The target, a bacterial PIN domain-containing protein: MSRYKVLVDSSVWIQYFKKGKLPILDRLIEENLICVNELILTELIPILKKQQHYVAIDSLNSLELIPLKIDWELIREYQFMNLKNGINKVGIPDLMILQQAIEEKMTLYTLDKHFELMNEIYNFELVGKS

The starting antibody Fv: VH: QVQLVQSGAEVKKPGSSVKVSCKASGGTSDDYDVSWVRQAPGQGLEYLGWIDHYNGETKYNEKFKGRVTITADKSTSTAYMELSSLRSEDTAVYYCARRDFGEDDSYSYEEYWGQGTMVTVSS VL: DVVMTQSPLSLPVTLGQPASISCRSSQSLGKSPFKTLVYWFQQRPGQSPRRLIYKVPFRDSGVPDRFSGSGSGTDFTLKISRVEAEDVGVYYCMQSEVDSNTFGQGTKLEIK

Predicted structure:
């Protein structure tokens, strides 16, 4: 990757498909600054397919795909550190996204408040928090 | 099945204000927005503005900025539109429209319309 | 402001025949490949508007499949494959991609 990229998680995409008006996401799309991973595609594509929203599926599949390389020992350490700091009920998919955002030094765009809490512990950037 | 019931017809003098209510019944969603649209006699539809029920965010048609105020009461599922400094050109039927966003990932929403409120501005 | 221009403004149609309504925006819409926030509404005489097409090309619940929406960029079309008596009314396009949602001026569909 030779330029700045934003990982946009499912919570943002779901809001965008429902309501349509997310100016930050519109700008990121226009500037071609978005990436996805297999987890995000897997969360989105089945319901889009049910809705016959094929243009959106094709567009998602055209985005830059960042391979997930999961370090399960590190995932367990993240959850332990979260629990020590009073951050509870973080799902394993969110820990996978956290690992990728940190390791790939990607800015994360999310509406999930768990990431706001984790941002106080871990060094990664959130859209709209800075 | 959401039903939107608007307040009754109003006759107003120029320079005054009108406040139209839009009360929902039968809905189960807490994630919805309400838009306001008017239609002058024999004319088309004109957008006034919108409010997000959950966070209270509003957006207004720039044509009406400063004269339109849209509010909502979460506890009664009622939205309000107030138009000030009325003129004869504000004579219209005023509609509320509500979009209920589903709790699941359906990526669609139901849309409901009120019956309309006739506002007549005459001296 | 985005101006939505409909054509024709008056559309007399014979029962059972197709009808087509054009809507042109003053600037390109659908900059995002993921969404097109263009809508079509029907207003029957004496009634409130009813949404037919949301986020072109999707039909609303309960809308017959003889209605279809299409288009991109500046050109959008509502088609009725076979007009029925209940289709009498005024049809409006609307864009929601650029702030201050704007409607077209309306197309009155009548049966000859």
């Amino acid at each position: 990757m030779s330029r700045y990229k934003v990982l946009v998680d499912s919570s943002v995409w779901i809001q965008y498909f429902k309501k349509g008006k997310l100016p930050i996401l519109d700008r990121l799309i226009e500037e071609n600054l978005i990436c996805v991973n297999e987890l995000i595609l897997t969360e989105l594509i089945p319901i889009l397919k049910k809705q016959q929203h094929y243009v959106a599926i094709d567009s998602l599949n055209s985005l830059e795909l960042i391979p997930l390389k999961i370090d399960w020992e590190l995932i367990r350490e993240y959850q332990f550190m979260n629990l020590k700091n009073g951050i509870n009920k973080v799902g394993i998919p969110d820990l996978m996204i956290l690992q990728q955002a940190i390791e790939e030094k990607m800015t994360l765009y999310t509406l999930d408040k768990h990431f706001e809490l984790m941002n106080e512990i871990y060094n990664f950037e959130l859209v709209g928090k800075s | 099945q959401v039903q939107l019931v608007q307040s009754g017809a109003e006759v107003k003098k120029p320079g005054s204000s009108v406040k139209v209510s839009c009360k929902a019944s039968g809905g189960t969603s807490d994630d919805y927005d309400v838009s306001w649209v008017r239609q002058a006699p024999g004319q088309g539809l004109e957008y006034l503005g919108w409010i997000d029920h959950y966070n209270g965010e509003t957006k207004y048609n720039e044509k009406f900025k400063g004269r339109v105020t849209i509010t909502a009461d979460k506890s009664t599922s009622t939205a309000y539109m107030e138009l000030s400094s009325l003129r004869s050109e504000d004579t219209a039927v005023y509609y509320c429209a509500r979009r209920d966003f589903g709790e699941d990932d359906s990526y669609s929403y139901e849309e409901y319309w009120g019956q309309g409120t006739m506002v007549t501005v005459s001296s | 402001d985005v101006v939505m221009t409909q054509s024709p403004l008056s559309l007399p149609v014979t029962l059972g025949q197709p009808a087509s309504i054009s809507c042109r925006s003053s600037q390109s819409l659908g900059k995002s490949p993921f969404k097109t926030l263009v809508y079509w509404f029907q207003q029957r005489p004496g009634q409130s508007p009813r949404r037919l097409i949301y986020k072109v090309p999707f039909r609303d619940s309960g809308v017959p499949d003889r209605f279809s929406g299409s288009g991109s960029g500046t050109d959008f079309t509502l088609k009725i494959s076979r007009v029925e008596a209940e289709d009498v009314g005024v049809y409006y396009c609307m864009q929601s991609e650029v702030d201050s949602n704007t409607f077209g001026q309306g197309t009155k569909l009548e049966i000859k």

The site is a largely helical surface. Target Lys18, Lys19 and Lys21 form a basic stretch beside hydrophobic residues such as Trp13, Tyr16, Phe17, Ile29 and Ile47. CDR-H3 sits around Lys18 and Ile47, and CDR-L1 around Tyr16 and Ile29.

Binder residues are labelled heavy or light, and numbering is sequential along each chain. Both the complexes and the binding outcomes drawn from them are computed, not measured. Each variant is compared with the parent, the best design so far.

For heavy Phe101Tyr/light Ser96Gly, predicted binding holds. Either ring at heavy 101 rests against target Lys18 and Lys19, while light Gly96 gives up serine's hydrogen bonds to target Lys21. Those bonds seem dispensable in this pairing. The parent stays.

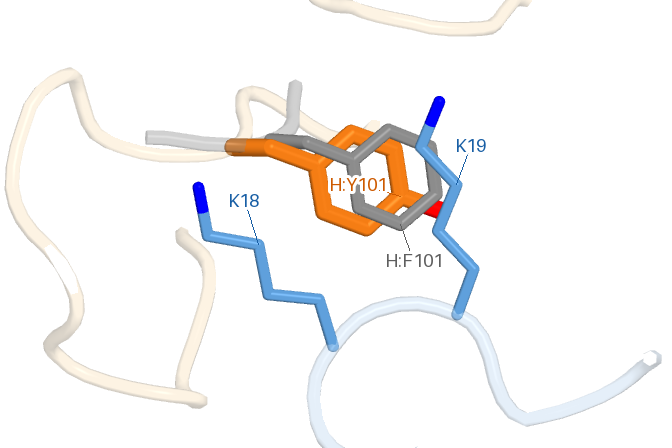
Heavy Phe101Tyr beside target Lys18 and Lys19, with the old side chain gray, the new one orange and target residues blue. Each close-up shows one of several predicted models, with close polar atoms joined by dashes; a bond that most other predictions lack is treated as absent in the text.

The model suggests that heavy Tyr109Glu/light Ser32Lys leaves affinity lower than before. In the parent, light Ser32 hydrogen-bonds to target Tyr16, and heavy Tyr109 only grazes target Lys18. A long lysine may fit serine's spot poorly, but the variant has no reliable pose to check that against.

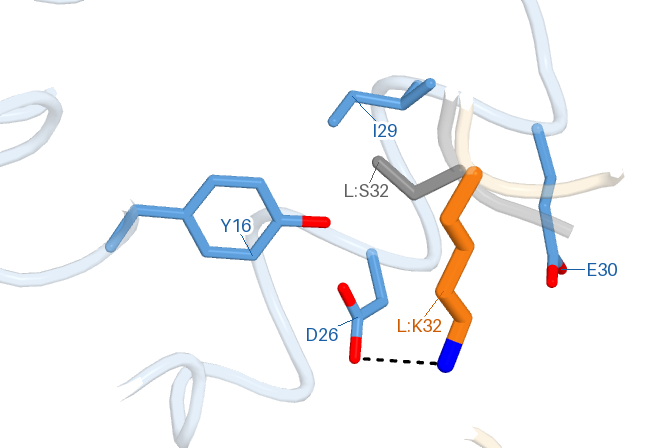
Light Ser32Lys with target Tyr16, Asp26, Ile29 and Glu30.

When it comes to heavy Gly102Pro/light Lys35Arg, predicted binding gets much better. Heavy Pro102 keeps the backbone hydrogen bond to target Lys18 and adds packing there. Light Arg35 trades a salt bridge with target Asp26 for hydrogen bonds to target Tyr16 and the Gly20 backbone. Either swap could be responsible, and both carry forward in the new parent.

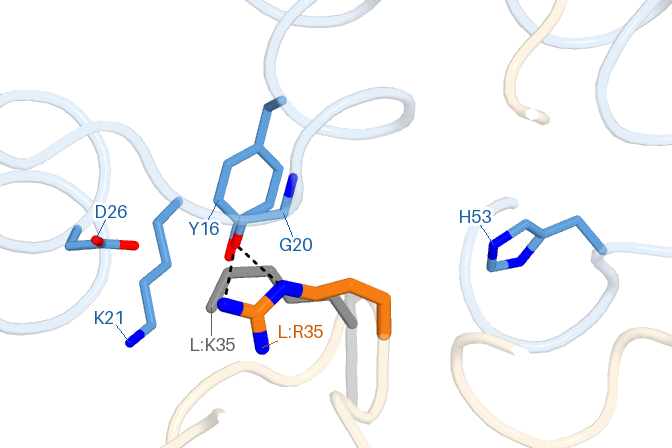
Light Lys35Arg with target Tyr16, Gly20, Lys21 and Asp26.

Light Ser32Arg/Ser96Pro seems to diminish modelled affinity sharply. The parent's serines hydrogen-bond to target Tyr16 and Lys21, the latter through the backbone of light 96. Arginine is much bulkier, and proline restricts the backbone and lacks an amide hydrogen, so either could disrupt the fit. No trustworthy pose emerges to settle it.

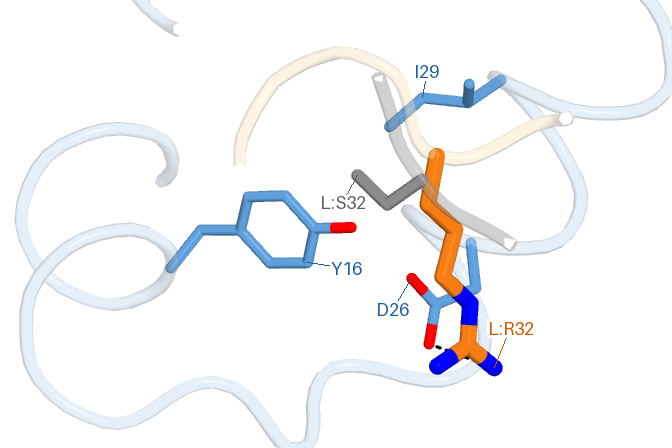
Light Ser32Arg near target Tyr16, Asp26 and Ile29.

Checked in silico, heavy Pro102Gly/Tyr107Asp looks like a downgrade. Heavy Tyr107 covers target Ile14, Phe17, Ile47 and Leu48. Of these, aspartate keeps only Phe17, though it hydrogen-bonds to target Gln51 and His53. Heavy 102 also loses its packing against target Lys18. The new polar bonds probably fail to repay the lost nonpolar contact.

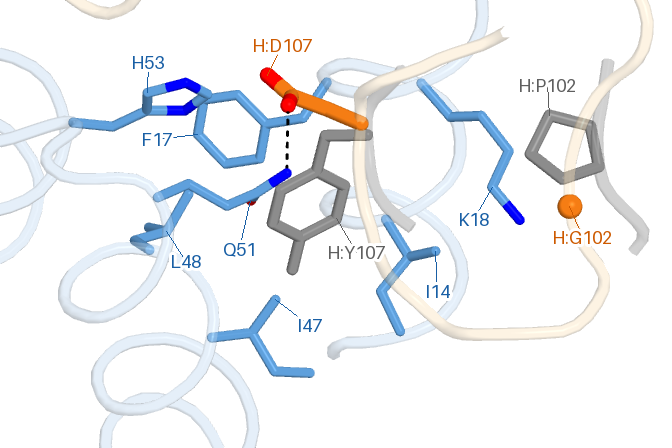
Heavy Tyr107Asp and Pro102Gly with target Phe17, Lys18, Ile47, Gln51 and His53.

For the heavy Glu103Trp/light Phe58Thr variant, computed binding strength shrinks greatly. Heavy 103 goes from brushing target Lys18 to lying against Ile14, Phe17, Leu44, Ile47 and Leu48, and light 58 still touches target His53. However, heavy Pro102 and Asp104 lose their backbone hydrogen bonds to target Lys18. Seating the tryptophan may pull CDR-H3 off that anchor, although losing the light-chain ring could also matter.

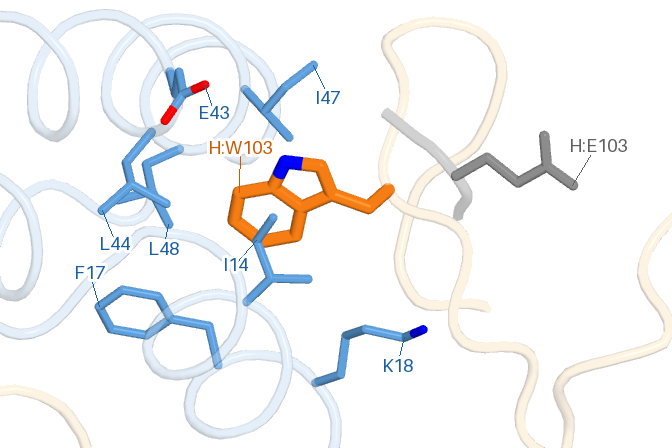
Heavy Glu103Trp, with the old binder laid onto the new pose, among target Ile14, Phe17, Lys18, Leu44 and Ile47.

With heavy Pro102Gly/light Arg35Ile, predicted binding improves. Light Ile35 replaces arginine's hydrogen bonds with nonpolar contact across target Tyr16 and Phe17, and heavy Gly102 keeps the backbone bond to target Lys18. This becomes the parent. It differs from the start only by light Lys35Ile, so that swap accounts for the net gain so far, plausibly because isoleucine suits those aromatic neighbours.

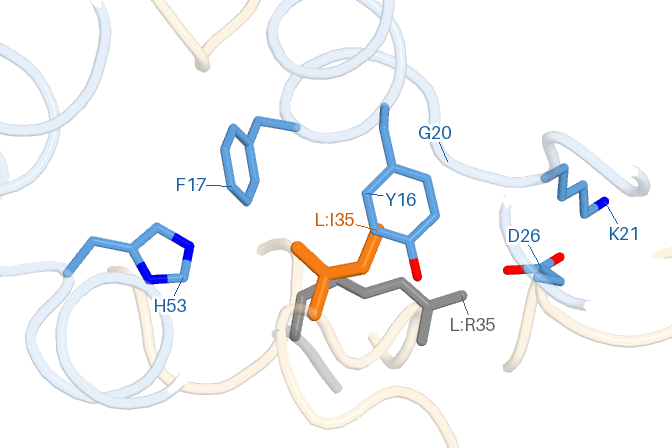
Light Arg35Ile with target Tyr16, Phe17, Gly20 and Asp26.

The model puts affinity far lower for heavy Phe101Trp/light Phe34Ser. In the parent, heavy Phe101 leans on target Lys19, while light Phe34 nestles among target Trp13, Tyr16, Phe17, Ile29 and Leu60. Serine would leave that hydrophobic pocket largely empty. That is the likelier cause, but the swaps are not separated and the variant cannot be placed with confidence.

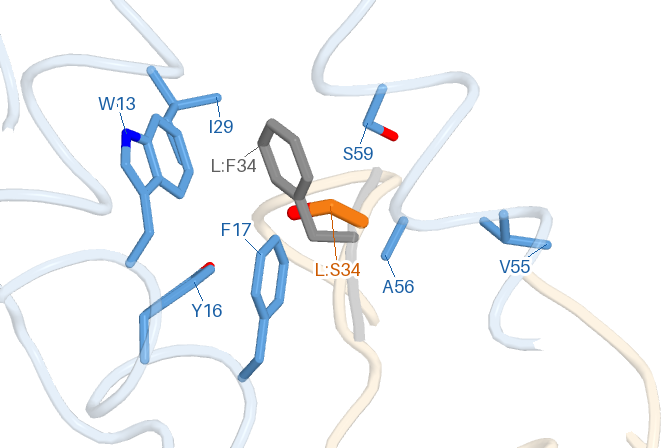
Light Phe34Ser among target Trp13, Tyr16, Phe17 and Ile29.

As for light Ile35Glu/Ser96Tyr, modelled binding gets worse. Light Tyr96 keeps the backbone bond to target Lys21 and adds packing, but light Glu35 only skims target Tyr16 and Phe17. A carboxylate is probably a poor substitute for isoleucine beside those rings.

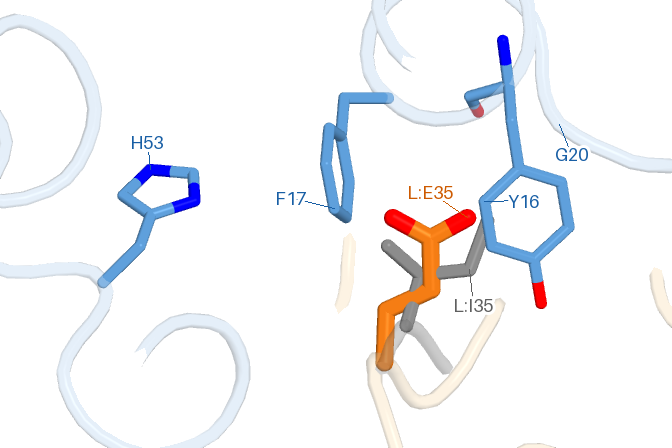
Light Ile35Glu beside target Tyr16, Phe17 and Gly20.

Heavy Ser108Asp/light Ile35Lys appears to cut predicted affinity severely. Heavy 108, previously just within reach of target Gln51, gains a hydrogen bond to target His53. Light Lys35 bonds to target Tyr16 and the Gly20 backbone but leaves Phe17. Losing that nonpolar contact may hurt, though the contacts don't explain so large a drop.

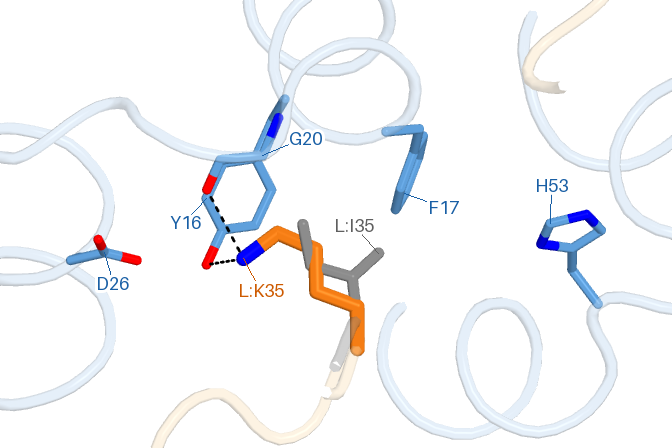
Light Ile35Lys with target Tyr16, Phe17 and Gly20.

In silico, heavy Asp31Ala/light Phe58His looks like a wash. Heavy 31 loses its salt bridge to target Lys19, but heavy Asp52 forms one, which may compensate. Histidine at light 58 lies against target His53 as phenylalanine does. Neither swap is kept.

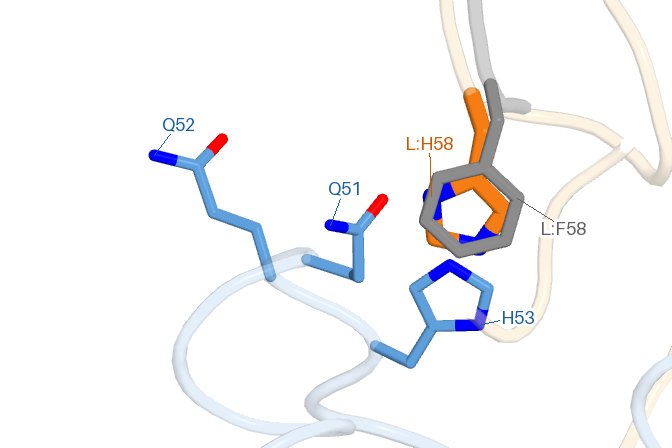
Light Phe58His near target Gln51, Gln52 and His53.

For heavy Tyr107Asp/Glu111Asp, the expected strength of binding shrinks. Heavy 111 has no lasting target contact with either side chain. Heavy Asp107 loses all of tyrosine's packing against target Ile14, Phe17, Ile47, Leu48 and Gln51, again suggesting that a short acid is a poor match for this mostly greasy patch.

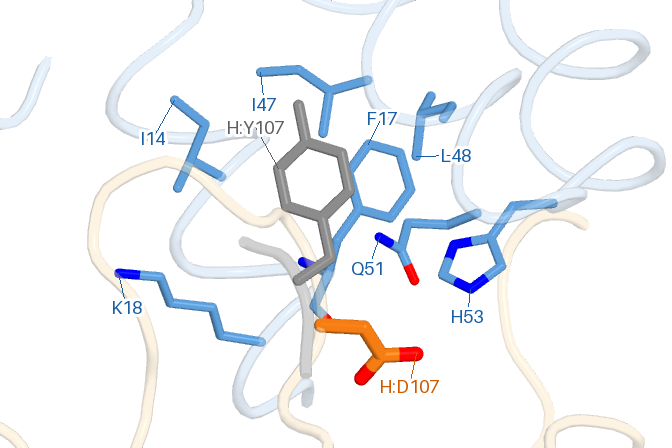
Heavy Tyr107Asp with target Ile14, Phe17, Ile47, Leu48 and Gln51.

The model suggests that heavy Tyr107Leu/Tyr109Glu leaves affinity higher than before. Heavy Leu107 lets go of target Ile14 and Leu48 but stays on Phe17, Ile47 and Gln51, adding a backbone hydrogen bond to Gln51. Heavy Asp104 now covers target Ile14, and heavy 109 still only grazes target Lys18. Leucine may seat the loop better, or glutamate may complement the nearby lysines. Both swaps join the parent.

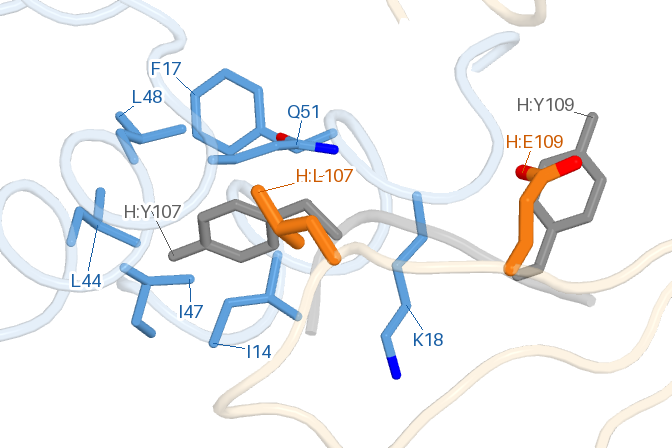
Heavy Tyr107Leu and Tyr109Glu with target Ile14, Phe17, Lys18, Ile47 and Gln51.

When it comes to heavy Glu103Asp/light Ser96Asp, predicted binding stays about where it was. Heavy 103 remains at the fringe of target Lys18. Light Asp96 keeps the backbone bond to target Lys21 and turns the side-chain hydrogen bond into a salt bridge, whose benefit may be offset by the cost of shedding water. The parent is unchanged.

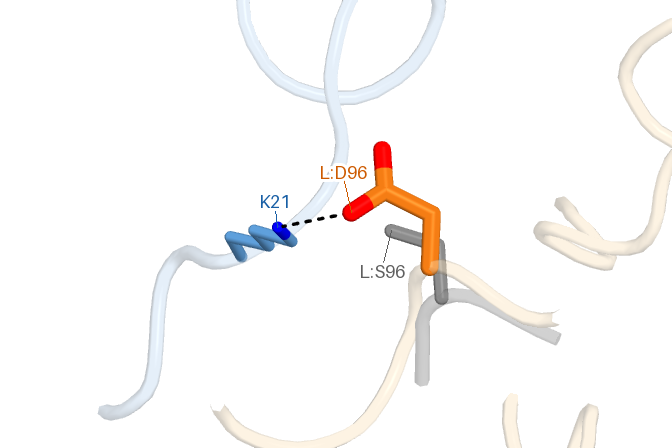
Light Ser96Asp beside target Lys21.

Light Ser32Trp/Phe34Leu seems to diminish computed affinity greatly. Light Trp32 gives up the hydrogen bond to target Tyr16 and settles against Trp13, Ile29, Ser59 and Leu63. Light Leu34 keeps only target Ala56 from phenylalanine's pocket. The tryptophan appears to take over part of that surface without replacing what phenylalanine provides.

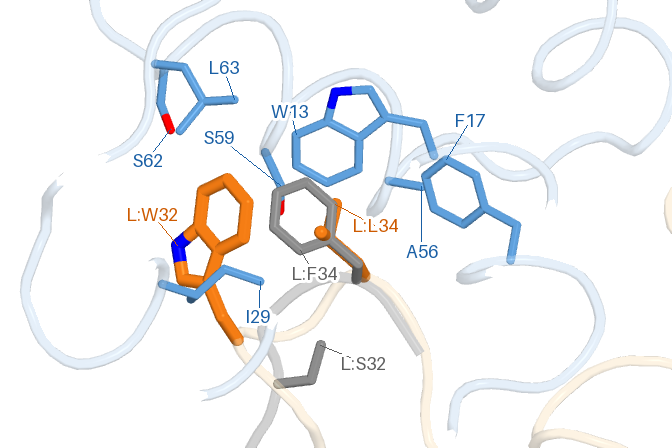
Light Phe34Leu and Ser32Trp among target Trp13, Phe17, Ile29, Ala56 and Leu63.

Checked computationally, heavy Asp104Tyr/light Ile35Lys looks like a downgrade. Heavy Tyr104 still touches target Ile14 but cannot keep the salt bridge to Lys18. Light Lys35 gains a salt bridge to target Asp26 while again leaving Phe17. Either loss could contribute.

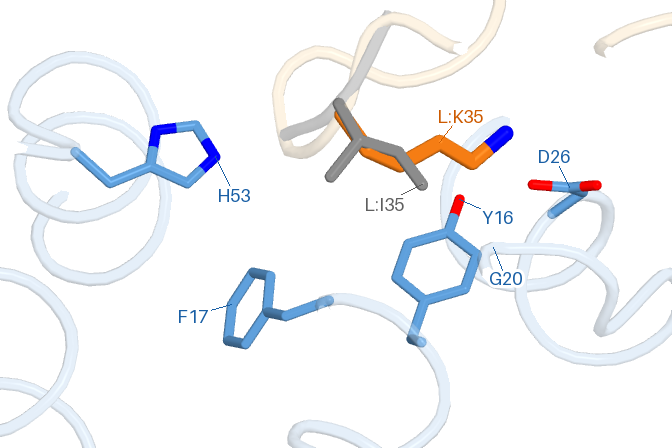
Light Ile35Lys with target Tyr16, Phe17, Gly20 and Asp26.

The best design overall carries heavy Tyr107Leu/Tyr109Glu and light Lys35Ile, and is predicted to bind far better than the start: VH: QVQLVQSGAEVKKPGSSVKVSCKASGGTSDDYDVSWVRQAPGQGLEYLGWIDHYNGETKYNEKFKGRVTITADKSTSTAYMELSSLRSEDTAVYYCARRDFGEDDSLSEEEYWGQGTMVTVSS VL: DVVMTQSPLSLPVTLGQPASISCRSSQSLGKSPFITLVYWFQQRPGQSPRRLIYKVPFRDSGVPDRFSGSGSGTDFTLKISRVEAEDVGVYYCMQSEVDSNTFGQGTKLEIK

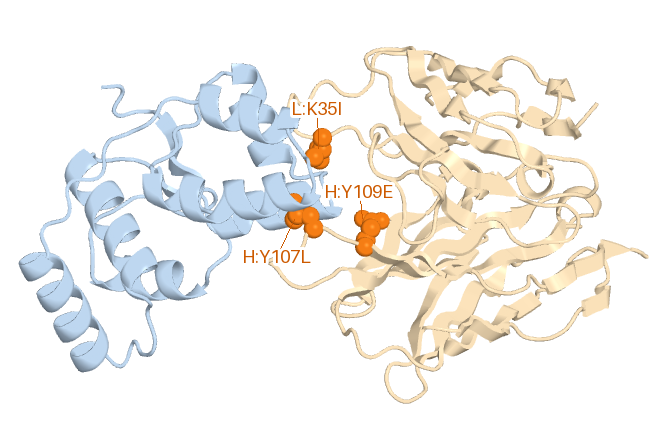
The whole final complex, target pale blue and binder pale orange, with side chains that differ from the start as orange spheres.

The predictions favor hydrophobic contact around target Phe17 from both chains. That means phenylalanine at light 34 for the pocket by target Trp13 and Ile29, isoleucine at light 35 against target Tyr16 and Phe17, and a nonpolar residue such as leucine at heavy 107, here paired with heavy Glu109. The evidence is cleanest for light Ile35, since the others rest on paired swaps.

Around that core, the models favor a small serine at light 32 and partners for the target's lysines: heavy Asp104 and the heavy 102 backbone for Lys18, an acid at heavy 31 or 52 for Lys19, and light 96, which appears fairly tolerant, for Lys21. They disfavor bulk at light 32, smaller residues at light 34, charge at light 35, aspartate at heavy 107, and changes that loosen CDR-H3 from target Lys18. Extra hydrogen bonds or salt bridges are generally not predicted to make up for giving away the hydrophobic core.